Side-chain substitutions in a minibinder against a TetR family regulator

The starting design was a minibinder of 91 residues, modelled as three helices lying against a helical surface of its target, a transcriptional regulator of the TetR family.

The target sequence: MEGFGGLFGDPEDLQKRMMEFAEQMQGQQKLAWADNAIGLAVQMTVAAISRVNVQGNAEEQAQQIRSLMATVFPEAVTLVREARQGLG

The starting binder sequence: MLDFIERRLDNIVDNARALVRLARRLAERFPGNPALRRVADDFEQGRARDVLRRVRAARREIARIRAGGGPPSQRELERLFRELFDLMRLV

All structures and effects on binding described here were computed, and none was measured.

The binder's first helix ran past the target's Met25, Gln29 and Trp33, laid Leu19, Leu22 and Leu26 on a largely nonpolar surface, and made salt bridges to the target's Glu75 and Glu82. The second helix covered the target's Leu40 and Met44 and passed its Arg51, while the third rested around its Met25. Each variant was built from the best design so far, the working design, and compared with it.

The first variant combined Arg8His, Arg38Thr and Val91Phe, and predicted affinity fell sharply. In the starting binder, Arg8 hydrogen-bonded to the target's Gln29, Arg38 sat near the target's Arg51, and Val91 grazed the surface around the target's Trp33. The variant could not be placed reliably on the target, so there were no new contacts to interpret and no single substitution to blame.

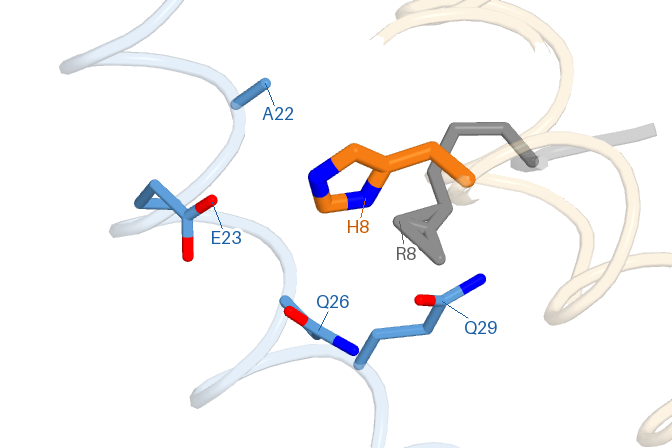
Arg8His near the target's Gln26 and Gln29, with the old side chain gray, the new one orange and target residues blue. Throughout, dashed lines are the polar contacts of just the one model drawn; only those that persist from model to model count as bonds in the text.

The Phe30Glu form of the binder was predicted to grip the target less tightly. Phe30, in the loop after the first helix, had rested against the target's Thr71, Val72 and Glu75. Glutamate touched the target's Leu68 instead, and the first helix lost contacts with the target's Leu79, Val80 and Leu87. An acid was probably a poor replacement for a ring on a partly nonpolar patch that already carried a negative charge.

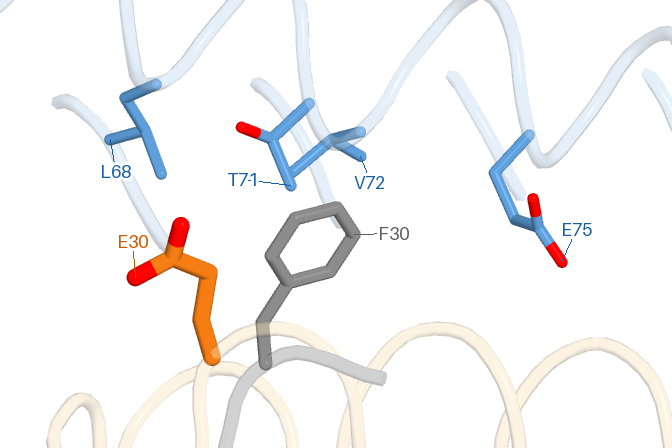
Phe30Glu with the target's Leu68, Thr71, Val72 and Glu75.

With Arg8Leu, the binder was expected to bind much as before. This first-helix position gave up its side-chain hydrogen bond to the target's Gln29, kept the one involving backbone, and now leaned on the target's Met25. The binder's Asn11 picked up a hydrogen bond to that same glutamine, while its Leu84 lost contact with the methionine. Gains and losses may have cancelled, and Arg8 stayed.

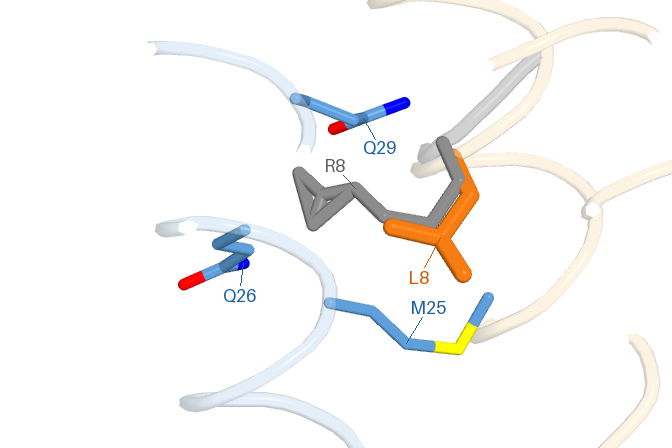
Arg8Leu beside the target's Met25, Gln26 and Gln29.

When Asn11Gln was introduced, predicted affinity increased. Asn11, on the binder's first helix, had only just reached the target's Gln29, whereas glutamine settled against it. Glutamine carries the same amide on a chain one carbon longer, so the benefit plausibly came from reach. This variant became the working design.

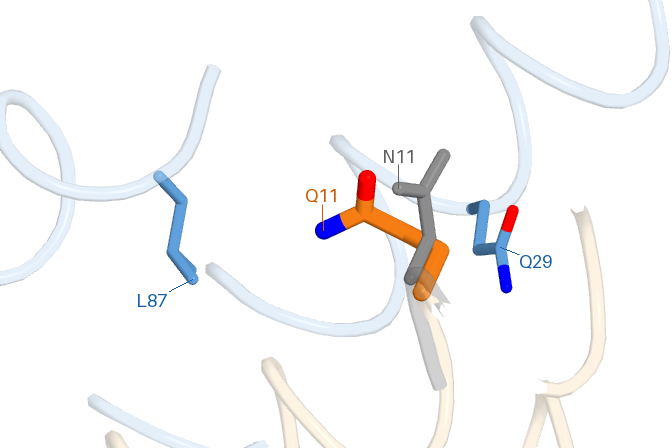
Asn11Gln with the target's Gln29 and Leu87.

The form carrying Ala18Leu and Arg25Pro had a far weaker computed grip. On the binder's first helix, Ala18 had fitted against the target's Trp33 and Leu87, and Arg25 had lain on the target's Leu79 while pairing with its Glu82. No dependable model of the complex emerged. Proline cannot make that salt bridge and tends to disrupt a helix, and leucine may have crowded a small space, but these effects were not separated.

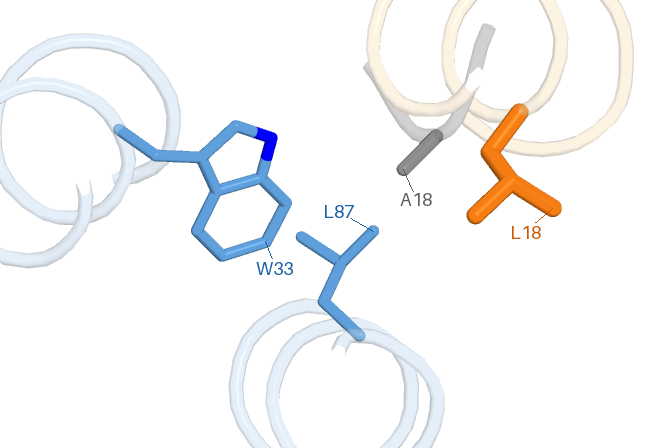
Ala18Leu, overlaid on the earlier design's pose, beside the target's Trp33 and Leu87.

With Gln11Val, Ala35Phe and Val91Tyr, the binder was predicted to bind much less avidly. The changes removed the newly acquired glutamine, put a ring where the second helix's Ala35 had met the target's Ala47 and Arg51, and enlarged the binder's last residue near the target's Trp33. The resulting arrangement was too uncertain for contacts to explain the loss.

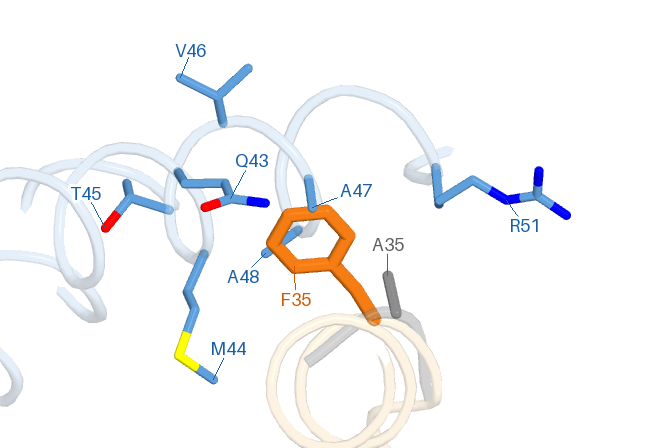
Ala35Phe, overlaid on the earlier design's pose, near the target's Met44, Ala47, Ala48 and Arg51.

When Asn15Trp and Leu84Tyr were made together, modelled affinity dropped steeply. The binder's Asn15 had lain against the target's Trp33 and shared a backbone hydrogen bond with it, while Leu84, on the third helix, had touched the target's Met25. Both replacements were bulkier and may not have fitted, although without a trustworthy bound structure that remained a guess.

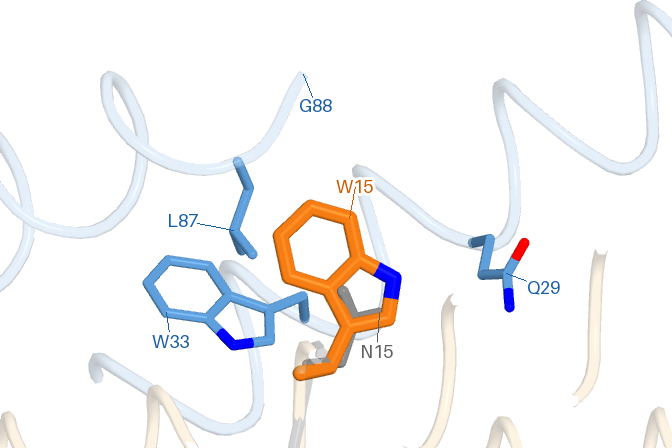
Asn15Trp, overlaid on the earlier design's pose, with the target's Gln29, Trp33 and Leu87.

The Asn15Phe, Leu26Met and Arg89Thr form was predicted to hold the target far less tightly. The binder's Leu26 had nestled among the target's Met44, Glu75, Ala76 and Leu79, and Arg89, on the third helix, had made a backbone hydrogen bond with the target's Asn36. The new contacts could not be established. An aromatic residue at binder position 15 had again accompanied a large loss, though it was never tried alone.

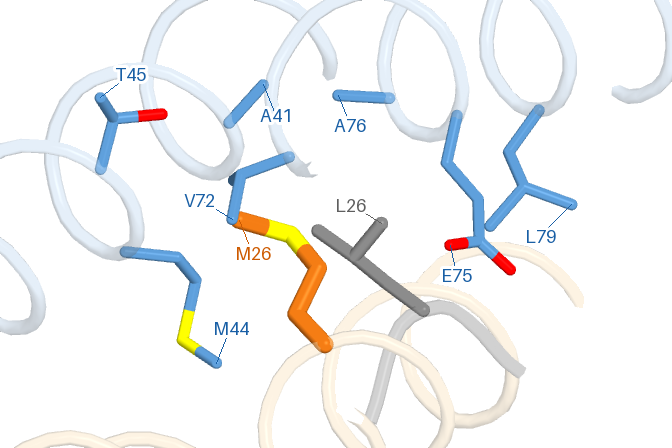
Leu26Met among the target's Met44, Glu75, Ala76 and Leu79.

With Leu19Ala, Leu22Phe and Arg47Gln, the binder was expected to bind far less avidly. Its Leu19 had covered the target's Trp33, Asn36 and Ala37, and the neighbouring Leu22 had met the target's Ala37, Leu79 and Val80. The binder's Arg47 had merely brushed the target's Asn36. Shrinking one central leucine while enlarging the next probably spoiled the fit of the first helix, but no convincing complex was available to show it.

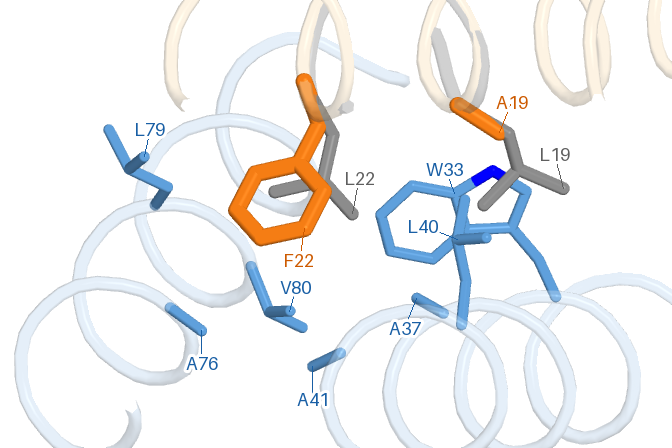
Leu22Phe and Leu19Ala, overlaid on the earlier design's pose, with the target's Trp33, Ala37, Leu79 and Val80.

On introducing Ala35Tyr, Arg38Asp and Phe81Met, predicted affinity decreased. The binder's Tyr35 still touched the target's Arg51 but no longer its Ala47. Asp38 removed a positive charge from beside that arginine without finding a lasting partner. On the third helix, Met81 met the target's Phe21 and Met25, as phenylalanine had. Poorer packing may have outweighed any relief of repulsion, though the contacts did not settle which substitution was responsible.

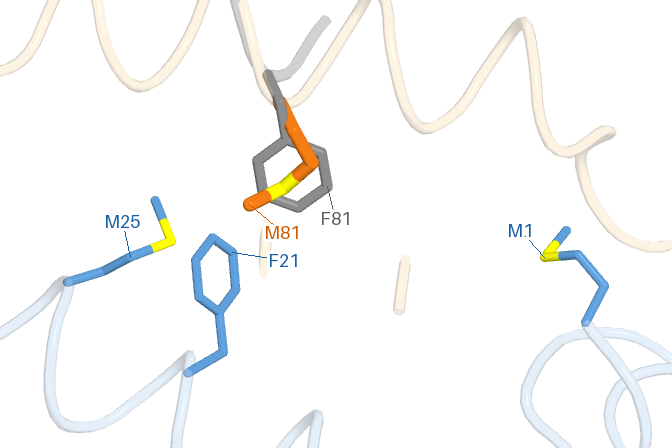
Phe81Met beside the target's Phe21 and Met25.

The form with Leu19Ala and Leu36Val gripped much less tightly in the prediction. Both substitutions trimmed binder leucines, one facing the target's Trp33, Asn36 and Ala37, the other reaching from the second helix to the target's Met44 and Ala48. The binder's position became uncertain, plausibly because too much nonpolar contact had been removed from the two helices.

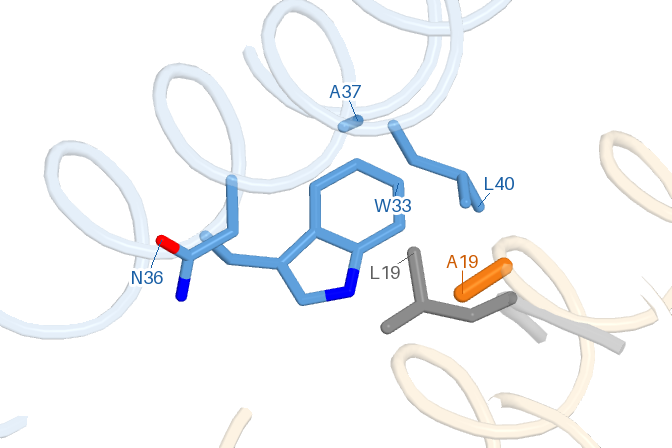
Leu19Ala with the target's Trp33, Asn36, Ala37 and Leu40.

With Ile12Val, the binder was predicted to bind about as well as before. Either side chain on the first helix only skimmed the target's Gln29, so there was probably little to lose by dropping a carbon. A contact between the binder's Met88 and the target's Gln28 disappeared at no evident cost. The substitution was not kept.

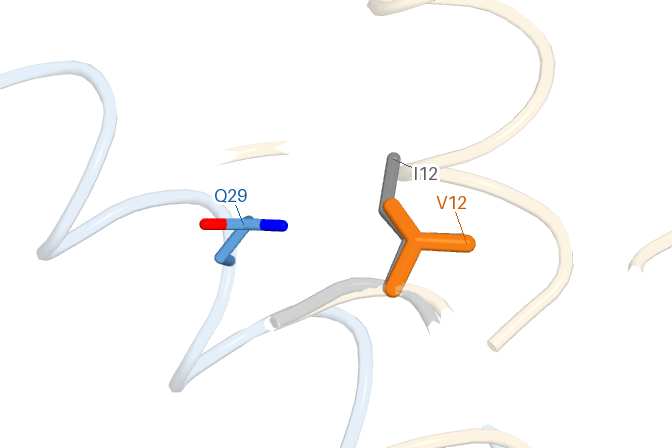
Ile12Val next to the target's Gln29.

When Ile12Thr, Val39Phe and Met88Phe were combined, computed affinity rose. The binder's Thr12 hydrogen-bonded to the target's Gln29, which neither an isoleucine nor a valine side chain could do. Phe39, on the second helix, added the target's Leu40 to existing contacts with its Gln43 and Met44. Phe88, on the third, stayed against the target's Met25 and Gln29, left its Gln28, and made a backbone hydrogen bond with its Asn36, while the binder's Arg89 and Leu90 lost theirs. The binder's Leu19 and Leu22 also reached the target's Leu40. Either the new polar contact or fuller packing could have helped, and all three substitutions entered the working design.

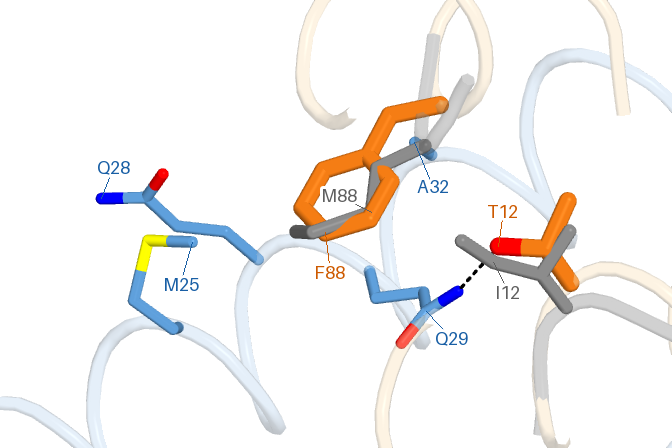
Met88Phe and Ile12Thr with the target's Met25, Gln28, Gln29 and Ala32.

The Asn33Leu and Arg38Glu form was predicted to grip the target more tightly. In the binder's loop, Asn33 had hydrogen-bonded to the backbone of the target's Ala48, and leucine exchanged that for nonpolar contact with the target's Leu68. On the second helix, Arg38 had faced the like charge of the target's Arg51, and glutamate formed a salt bridge there. The shorter aspartate had made no such bridge earlier, perhaps for lack of reach. The two contributions were not separated, and both substitutions were carried forward.

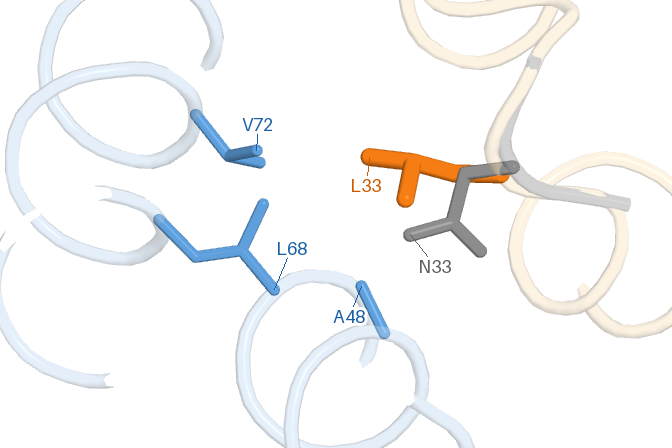
Asn33Leu near the target's Ala48, Leu68 and Val72.

With Leu19Ile and Leu26Phe, the binder was expected to bind much less avidly. Its Leu19 had by now spanned the target's Trp33, Asn36, Ala37 and Leu40, and the binder's Leu26 still sat among the target's Met44, Glu75, Ala76 and Leu79. The variant found no well-defined place on the target. Since both replacements were hydrophobic, the loss suggested that shape mattered at one or both sites: isoleucine branches closer to the backbone, and phenylalanine is larger and flatter.

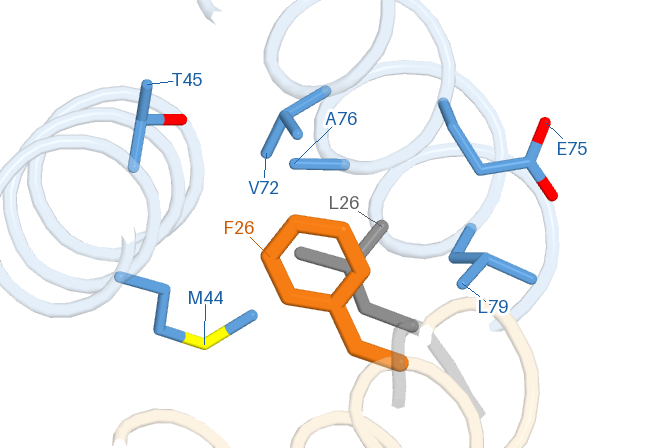
Leu26Phe among the target's Met44, Val72, Glu75, Ala76 and Leu79.

After Phe85Tyr, Arg89Gln and Val91Leu were made near the binder's C terminus, predicted affinity fell a long way. Tyr85 lay on the target's Met25 just as phenylalanine had, Gln89 lost a faint contact with the target's Asn36, and Leu91 still grazed that asparagine. Burying the tyrosine hydroxyl might have been costly, but such modest contact changes did not explain so large a drop.

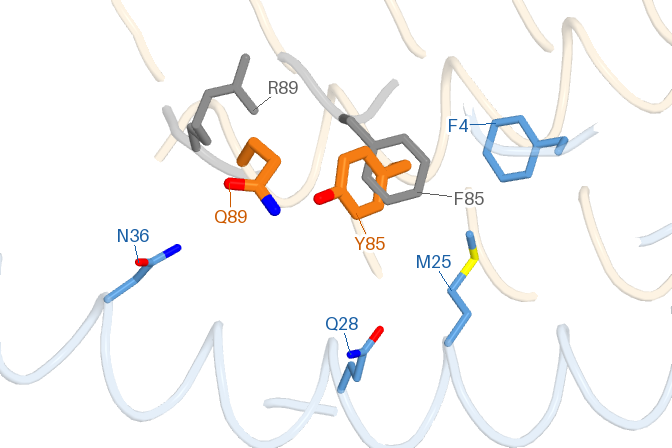
Phe85Tyr and Arg89Gln with the target's Phe4, Met25, Gln28 and Asn36.

The Leu26His form had a weaker modelled grip. Histidine retained the leucine's neighbours and added a hydrogen bond to the backbone of the target's Val72, while the binder's Phe39 gained contact with the target's Ala47. The contacts alone would therefore have suggested an improvement. A likely explanation was that taking a polar ring out of water and into this largely nonpolar site cost more than the hydrogen bond returned.

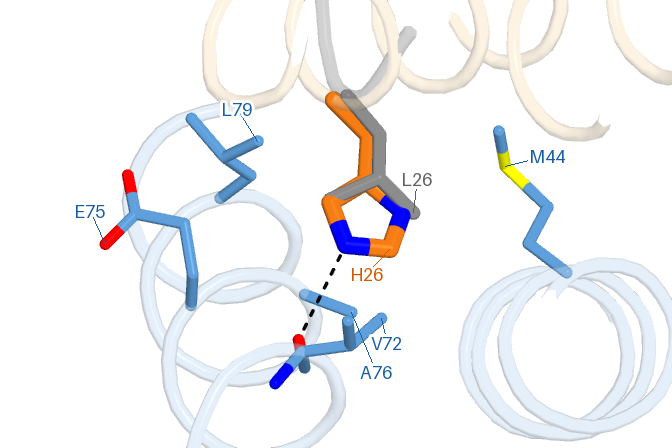
Leu26His with the target's Met44, Val72, Glu75, Ala76 and Leu79.

With Phe39Val, which restored the original residue, the binder was predicted to bind about as before. Valine kept the target's Gln43 and Met44, but both it and the binder's Leu19 lost the target's Leu40, while the binder's Ala35 regained the target's Ala47. The ring thus seemed dispensable here, hinting that the earlier gain owed more to Ile12Thr, Met88Phe or both. The working design retained Phe39.

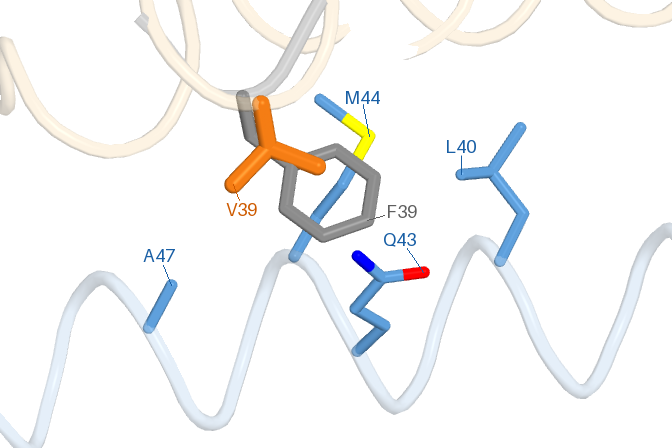
Phe39Val beside the target's Leu40, Gln43, Met44 and Ala47.

The best design overall carried Asn11Gln, Ile12Thr, Asn33Leu, Arg38Glu, Val39Phe and Met88Phe. Its interface was modelled with confidence, and it was predicted to bind far better than the starting design.

Its sequence: MLDFIERRLDQTVDNARALVRLARRLAERFPGLPALREFADDFEQGRARDVLRRVRAARREIARIRAGGGPPSQRELERLFRELFDLFRLV

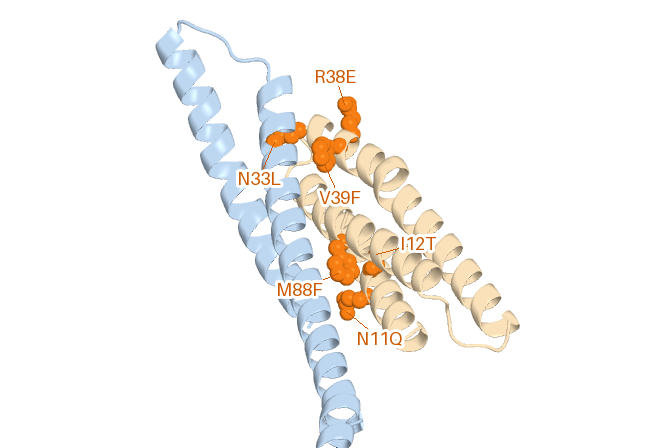
The whole final complex, with the target pale blue, the binder pale orange and side chains that differ from the start as orange spheres.

Taken together, the predictions favored a binder with leucines at positions 19, 22, 26 and 36, covering the target's surface from Trp33 through Met44 to Leu79, and with Phe30 beside them. At the other end, nonpolar binder residues at 81, 84, 85 and 88 gathered around the target's Met25. Binder position 39 accepted valine or phenylalanine, and position 8 arginine or leucine.

Around that core, the predictions favored polar side chains able to reach their partners. Glutamine at binder position 11, against the target's Gln29, was the only substitution to help when tried alone. Threonine at 12 for that same target residue, leucine at 33 for the target's Leu68 and glutamate at 38 for its Arg51 belonged to favorable combinations, and the binder's Arg25 and Arg29 remained paired with the target's Glu82 and Glu75.

The clearest things to avoid in the binder were glutamate at position 30 and histidine at 26. On the less direct evidence of combined substitutions, the predictions also disfavored shrinking or reshaping the central leucines, placing proline in the first helix, and adding bulk at the closely fitted positions 15, 18 and 35.